A binder at this site must cover exposed hydrophobic side chains while accommodating the lysines, arginines and other polar groups around them. Burying nonpolar surface generally pays, but a polar group stripped of water needs a new partner. The target is an mRNA interferase from Holophagaceae, possibly one domain of it, and the binder is an antibody Fv.

Target: MTSDFQKCSRGEIWLLDWNPRRGSEQGGFRPGLIIQSDLGNHAEGARTTVVVPLTTQGRAYAFYVPIPKGKENGLPADSWANATQIFTVDKSRLTKRLGKATPVQMKALAEALSAVLDF

Starting design: VH: EVQLQQSGPGLVKPSQTLSLTCAISGDSNTGAIILYNWIRQSPSRGLEWLGRTFAYNSDNNDYAVSVKSRITINPDTSKNQFSLQLNSVTPEDTAVYYCARLAISYGPNDSFIGFDVWGQGTMVTVSS VL: QAVVTQPASVSGSPGQSITISCTGTSSDGGRFNYVSWYQQHPGKAPKLIIYEDSKRPSGISYRFSGSKSGNTASLTISGLQAEDEANYYCSSFTTLTSFGGGTKVTVL

Binder residues are marked HC (heavy chain) or LC (light chain), and unmarked residues belong to the target. Numbering runs sequentially along each chain rather than by an antibody scheme. Every structure, and every verdict on whether a swap helps, hurts or leaves binding alone, comes from calculation rather than experiment. Each design is built on and compared with the baseline, the best design so far.

With HC Tyr106Lys, in CDR-H3, predicted binding is weaker. The tyrosine lies against Arg30, Pro31, Leu54, Thr55, Thr56 and Pro76 and hydrogen-bonds to Ser79. The lysine finds no lasting partner, and the pose shifts. A flexible cation is probably a poor substitute for a broad ring with a polar tip.

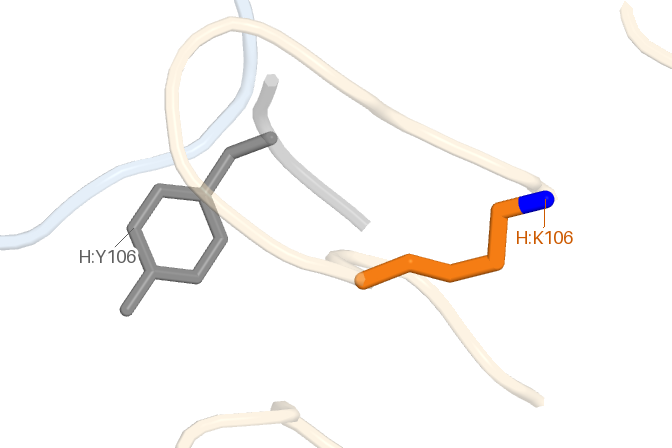
HC Tyr106Lys is shown with the old side chain in gray and the new in orange; target residues, blue in other close-ups, are too distant to draw. In every panel, a dashed line is a polar contact in that particular model; the discussion ignores those that don't recur across predictions.

Combining HC Ile33Phe, HC Asn60Tyr, HC Ile104Trp and LC Thr94Glu is strongly disfavored by the calculation. In the baseline, HC Ile33 meets Pro31 and Pro76, HC Asn60 bonds to Lys96, and HC Ile104 rests on Phe29, which LC Thr94 grazes. The new design yields no reliable pose. Three bulky aromatics may crowd the interface, but no single swap can be blamed.

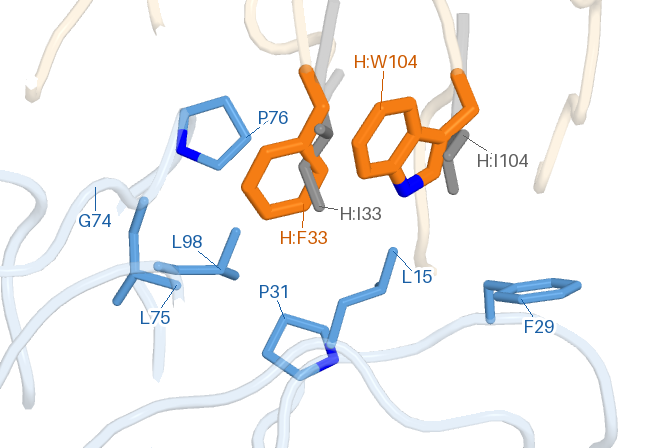
HC Ile33Phe and HC Ile104Trp appear with target residues including Leu15, Phe29, Pro31 and Pro76.

HC Ala32Gln, in CDR-H1, is predicted to boost binding and enters the baseline. Both side chains only brush Pro76, so the benefit seems indirect. HC Ile33 trades Pro31 for Leu98, HC Phe54 reaches Gly74, and HC Asn60 exchanges packing against Lys96 for an added hydrogen bond to it. HC Tyr106 gives up a backbone hydrogen bond to Arg30.

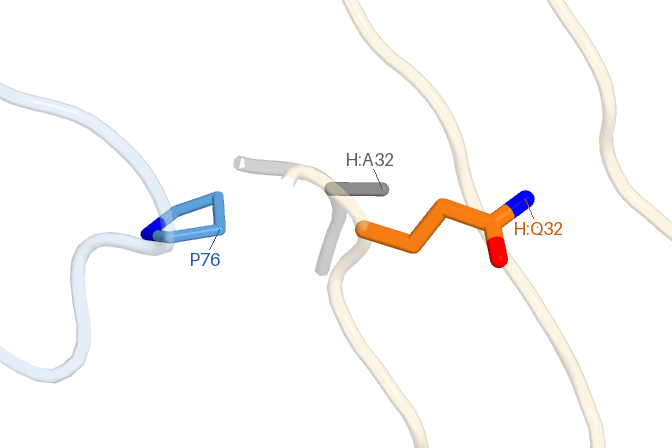
HC Ala32Gln is drawn beside target Pro76.

The predicted effect of LC Glu52Thr, in CDR-L2, is negative. Neither residue keeps hold of the target. HC Phe54 leaves Gly74, but the contacts offer no clear explanation.

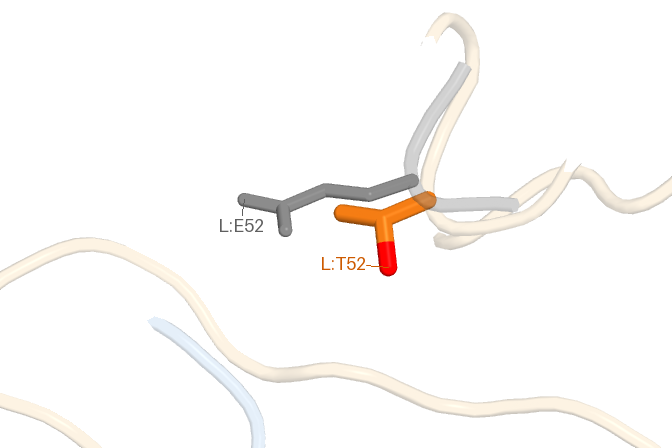
LC Glu52Thr is shown with no target residue near enough to draw.

HC Ile113Phe, in CDR-H3, reduces predicted binding. Either side chain sits against Phe29, but the pose moves with the larger ring. HC Ile104 gains contact with Phe29, while HC Ile33 slides from Leu98 back to Pro31 and HC Leu35 loses Lys96. Fitting the extra bulk may cost packing elsewhere.

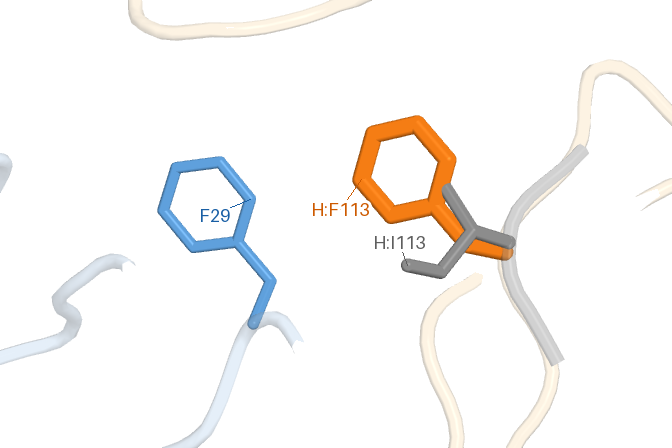
HC Ile113Phe appears with target Phe29.

With HC Pro108Asp, also in CDR-H3, predicted binding is essentially unchanged, and the baseline stays. Proline simply leans on Gln57; aspartate keeps that contact and adds hydrogen bonds to Gln26, Thr55 and Gln57. Yet the pose shifts, again parting HC Ile33 from Leu98 and HC Leu35 from Lys96. Those losses, or the cost of desolvating a carboxylate, may cancel the new bonds.

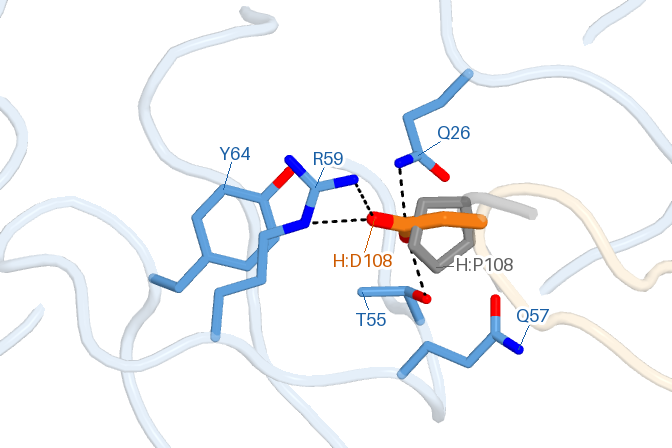
HC Pro108Asp is shown with target Gln26, Thr55, Gln57, Arg59 and Tyr64.

LC Arg31Lys, in CDR-L1, is disfavored by the calculation. Arginine grazes Ser92, whereas lysine makes no persistent contact. In the altered pose, HC Ile33 leaves Leu98 and HC Asn60 loses a hydrogen bond to Lys96. The charge is conserved, so arginine's reach or shape may be what matters.

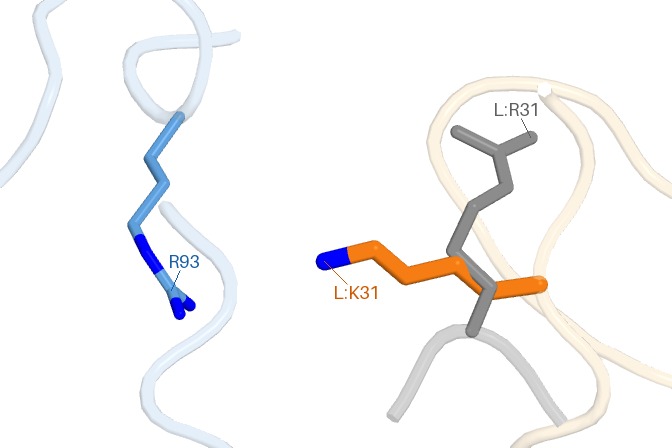
LC Arg31Lys is drawn with target Arg93.

For HC Asn60Arg, HC Pro108Asn, HC Ile113Phe and LC Asp53Tyr together, predicted binding is much weaker. HC Asn60's hydrogen bonds to Lys96 and Arg97 give way to an arginine resting on Thr95. HC Asn108 adds bonds to Thr55 and Gln57, but HC Phe113 loses Phe29, and LC position 53 stays out of contact. The pose shifts, taking HC Ile33 off Pro76 and Leu98. Arginine beside a basic patch is a plausible liability, though it is not tested alone.

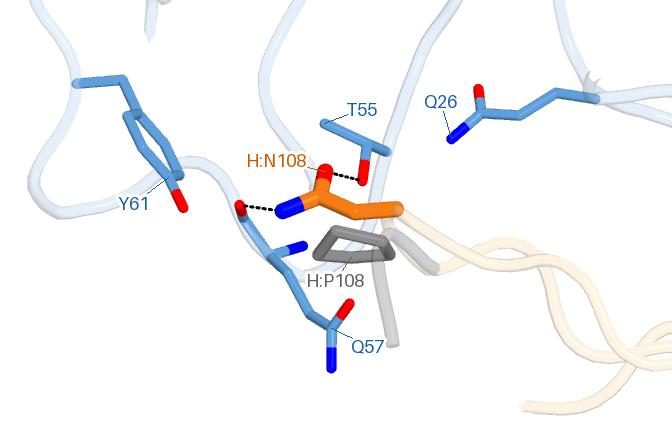
HC Pro108Asn appears with target Gln26, Thr55, Gln57 and Tyr61.

LC Phe93Ile, in CDR-L3, is predicted to diminish binding. The phenyl ring spans Leu15, Phe29 and Thr95, and isoleucine holds none of them. This patch seems to require the ring's length and flat face as well as hydrophobicity.

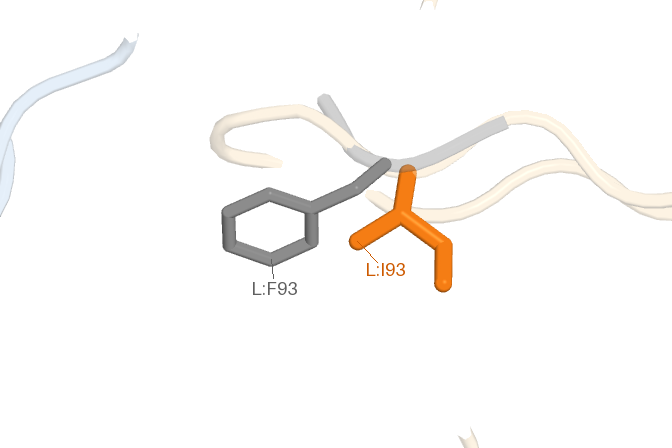
LC Phe93Ile is shown with no target residue within drawing distance.

The set HC Gly31Tyr, HC Pro108Ala, LC Asp28Thr and LC Tyr34Arg has a strongly negative predicted effect. Beforehand, HC Gly31 skims Pro76, HC Pro108 meets Gln57, and LC Asp28 has no regular partner. LC Tyr34 covers Gly28 and Phe29 and bonds to the Gly28 backbone. Losing that ring may matter, but with no trustworthy new pose the cause remains open.

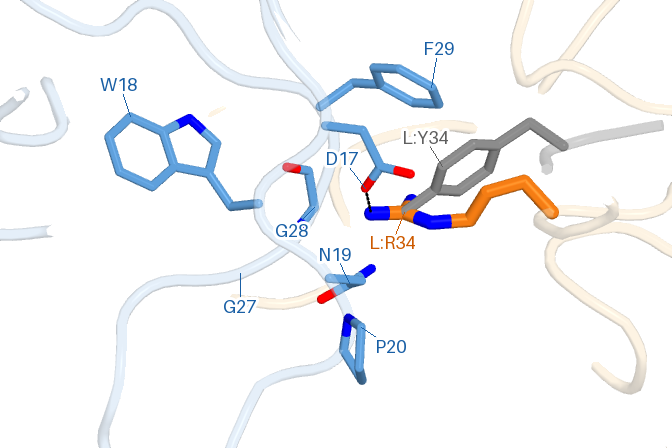
LC Tyr34Arg is drawn with target residues including Asp17, Asn19, Gly28 and Phe29.

With LC Thr94Ser, in CDR-L3, predicted binding is improved, and this becomes the baseline. The swap removes a methyl group and keeps the hydroxyl. Both residues make only glancing contact with Thr95, which leaves the gain unexplained.

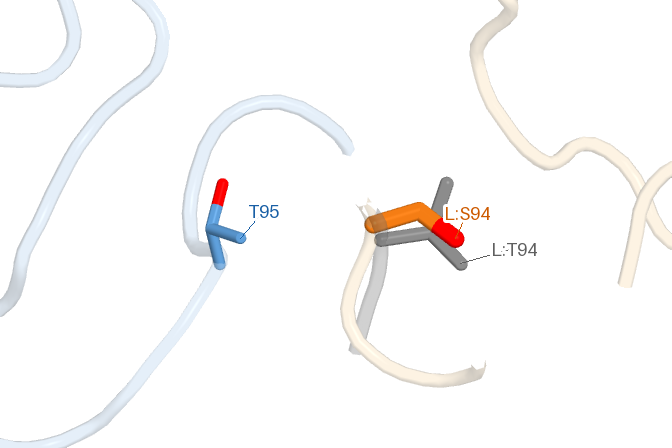
LC Thr94Ser appears beside target Thr95.

HC Ile104Leu, in CDR-H3, sharply reduces predicted binding. Isoleucine rests against Leu15 in this baseline, and leucine touches both Leu15 and Phe29. Elsewhere, however, Lys96 loses its packing with HC Leu35 and a hydrogen bond from HC Asn60, and LC Arg31 leaves Arg93. Moving the side chain's branch point may disturb the wider fit despite the added local contact.

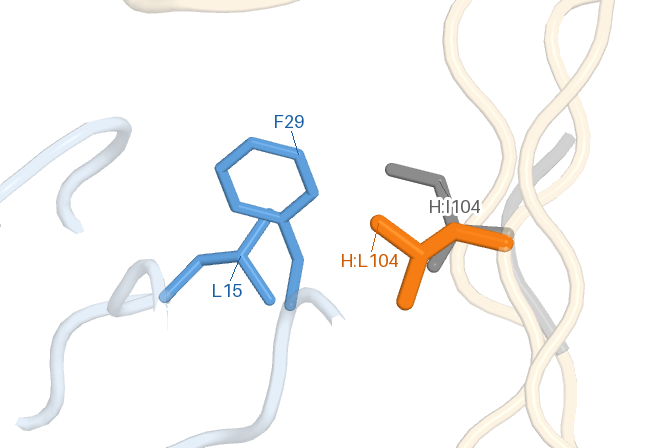
HC Ile104Leu is shown with target Leu15 and Phe29.

HC Phe54Leu, in CDR-H2, leaves predicted binding about the same, so the baseline stands. Phenylalanine contacts Gly74, Lys96 and Leu98, while leucine keeps only Leu98. This suggests that the ring's other contacts are dispensable.

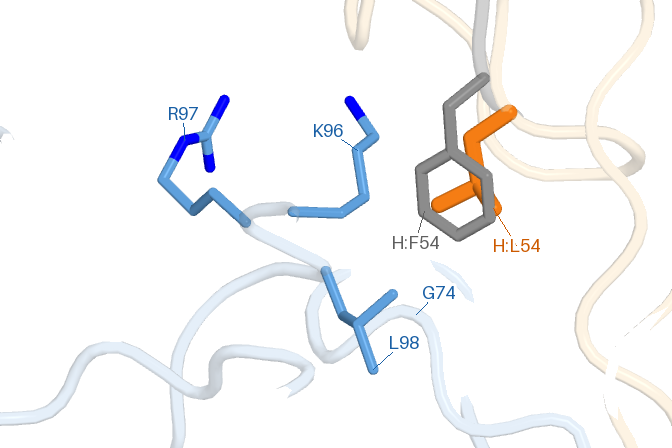
HC Phe54Leu is drawn with target Gly74, Lys96, Arg97 and Leu98.

When HC Phe54Leu joins HC Ala55Pro, HC Ser105Thr and LC Gly29His, predicted binding is stronger, and all four swaps carry forward. HC Leu54 again keeps only Leu98, and HC positions 55 and 105 lack stable target contacts before and after. Where LC Gly29 brushed Ser92, histidine hydrogen-bonds to Gln6. As the pose shifts, HC Arg52 meets Lys96 and HC Tyr56 meets Lys71, HC Asn60 rearranges its bonds with Lys96 and Arg97, and HC Ile113 leaves Phe29. Since HC Phe54Leu alone is neutral, the gain probably needs one or more of its companions, whose shares cannot be separated.

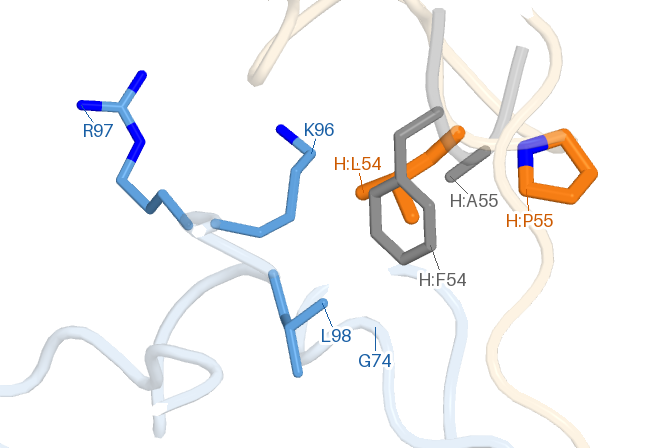
HC Phe54Leu and HC Ala55Pro appear with target Gly74, Lys96, Arg97 and Leu98.

A design carrying HC Tyr56Lys, LC Asp28Asn, LC Arg31His and LC Tyr34Arg is disfavored by the calculation. HC Lys56 scarcely reaches the like-charged Lys71, against which the tyrosine lay. LC Asn28 stays on Asp4 and Phe5 and adds a hydrogen bond to Asp4. LC His31 keeps a bond to Ser92 but loses arginine's packing against Asp17, Ser92 and Arg93. LC Arg34 retains Phe29 and forms a salt bridge with Asp17, giving up Asn19, Gly28 and Arg21. The salt bridge from HC Asp110 to Arg21 also disappears. Together, the losses appear to outweigh the new polar bonds.

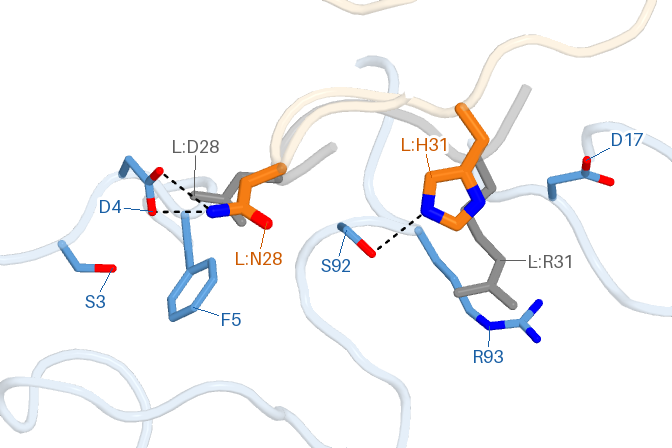
LC Asp28Asn and LC Arg31His are shown with target Ser3, Asp4, Phe5, Asp17, Ser92 and Arg93.

The best design overall carries HC Ala32Gln, HC Phe54Leu, HC Ala55Pro, HC Ser105Thr, LC Gly29His and LC Thr94Ser. Its predicted binding is much stronger than the starting design's, and its interface is modelled with confidence.

Final design: VH: EVQLQQSGPGLVKPSQTLSLTCAISGDSNTGQIILYNWIRQSPSRGLEWLGRTLPYNSDNNDYAVSVKSRITINPDTSKNQFSLQLNSVTPEDTAVYYCARLAITYGPNDSFIGFDVWGQGTMVTVSS VL: QAVVTQPASVSGSPGQSITISCTGTSSDHGRFNYVSWYQQHPGKAPKLIIYEDSKRPSGISYRFSGSKSGNTASLTISGLQAEDEANYYCSSFSTLTSFGGGTKVTVL

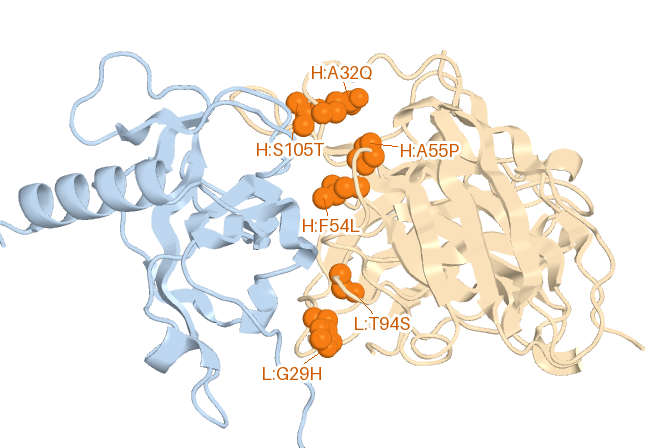
The final complex shows the target in pale blue and the binder in pale orange, with side chains that differ from the start as orange spheres.

Against this target, the predictions favor aromatic anchors: HC Tyr106 against Pro31 and Pro76, bonded to Ser79, and LC Phe93 against Phe29 and Thr95. LC Tyr34 also covers Phe29, although its replacement is tested only in combinations. Isoleucine is preferred to leucine at HC 104, beside Leu15, and to phenylalanine at HC 113. Leu98 takes hydrophobic cover from HC Ile33 and either leucine or phenylalanine at HC 54.

Around these anchors, the favored design supplies matching polar groups. HC Asn60 hydrogen-bonds to Lys96 and Arg97, HC Asp62 and HC Asp110 pair with Lys96 and Arg21 respectively, LC His29 and LC Thr95 bond to Gln6, and LC Arg31 reaches Ser92. At the margins, glutamine at HC 32 and serine at LC 94 are favored despite little direct contact. The calculations argue against removing the anchoring rings, adding several bulky side chains at once, or buying new hydrogen bonds at the expense of existing packing.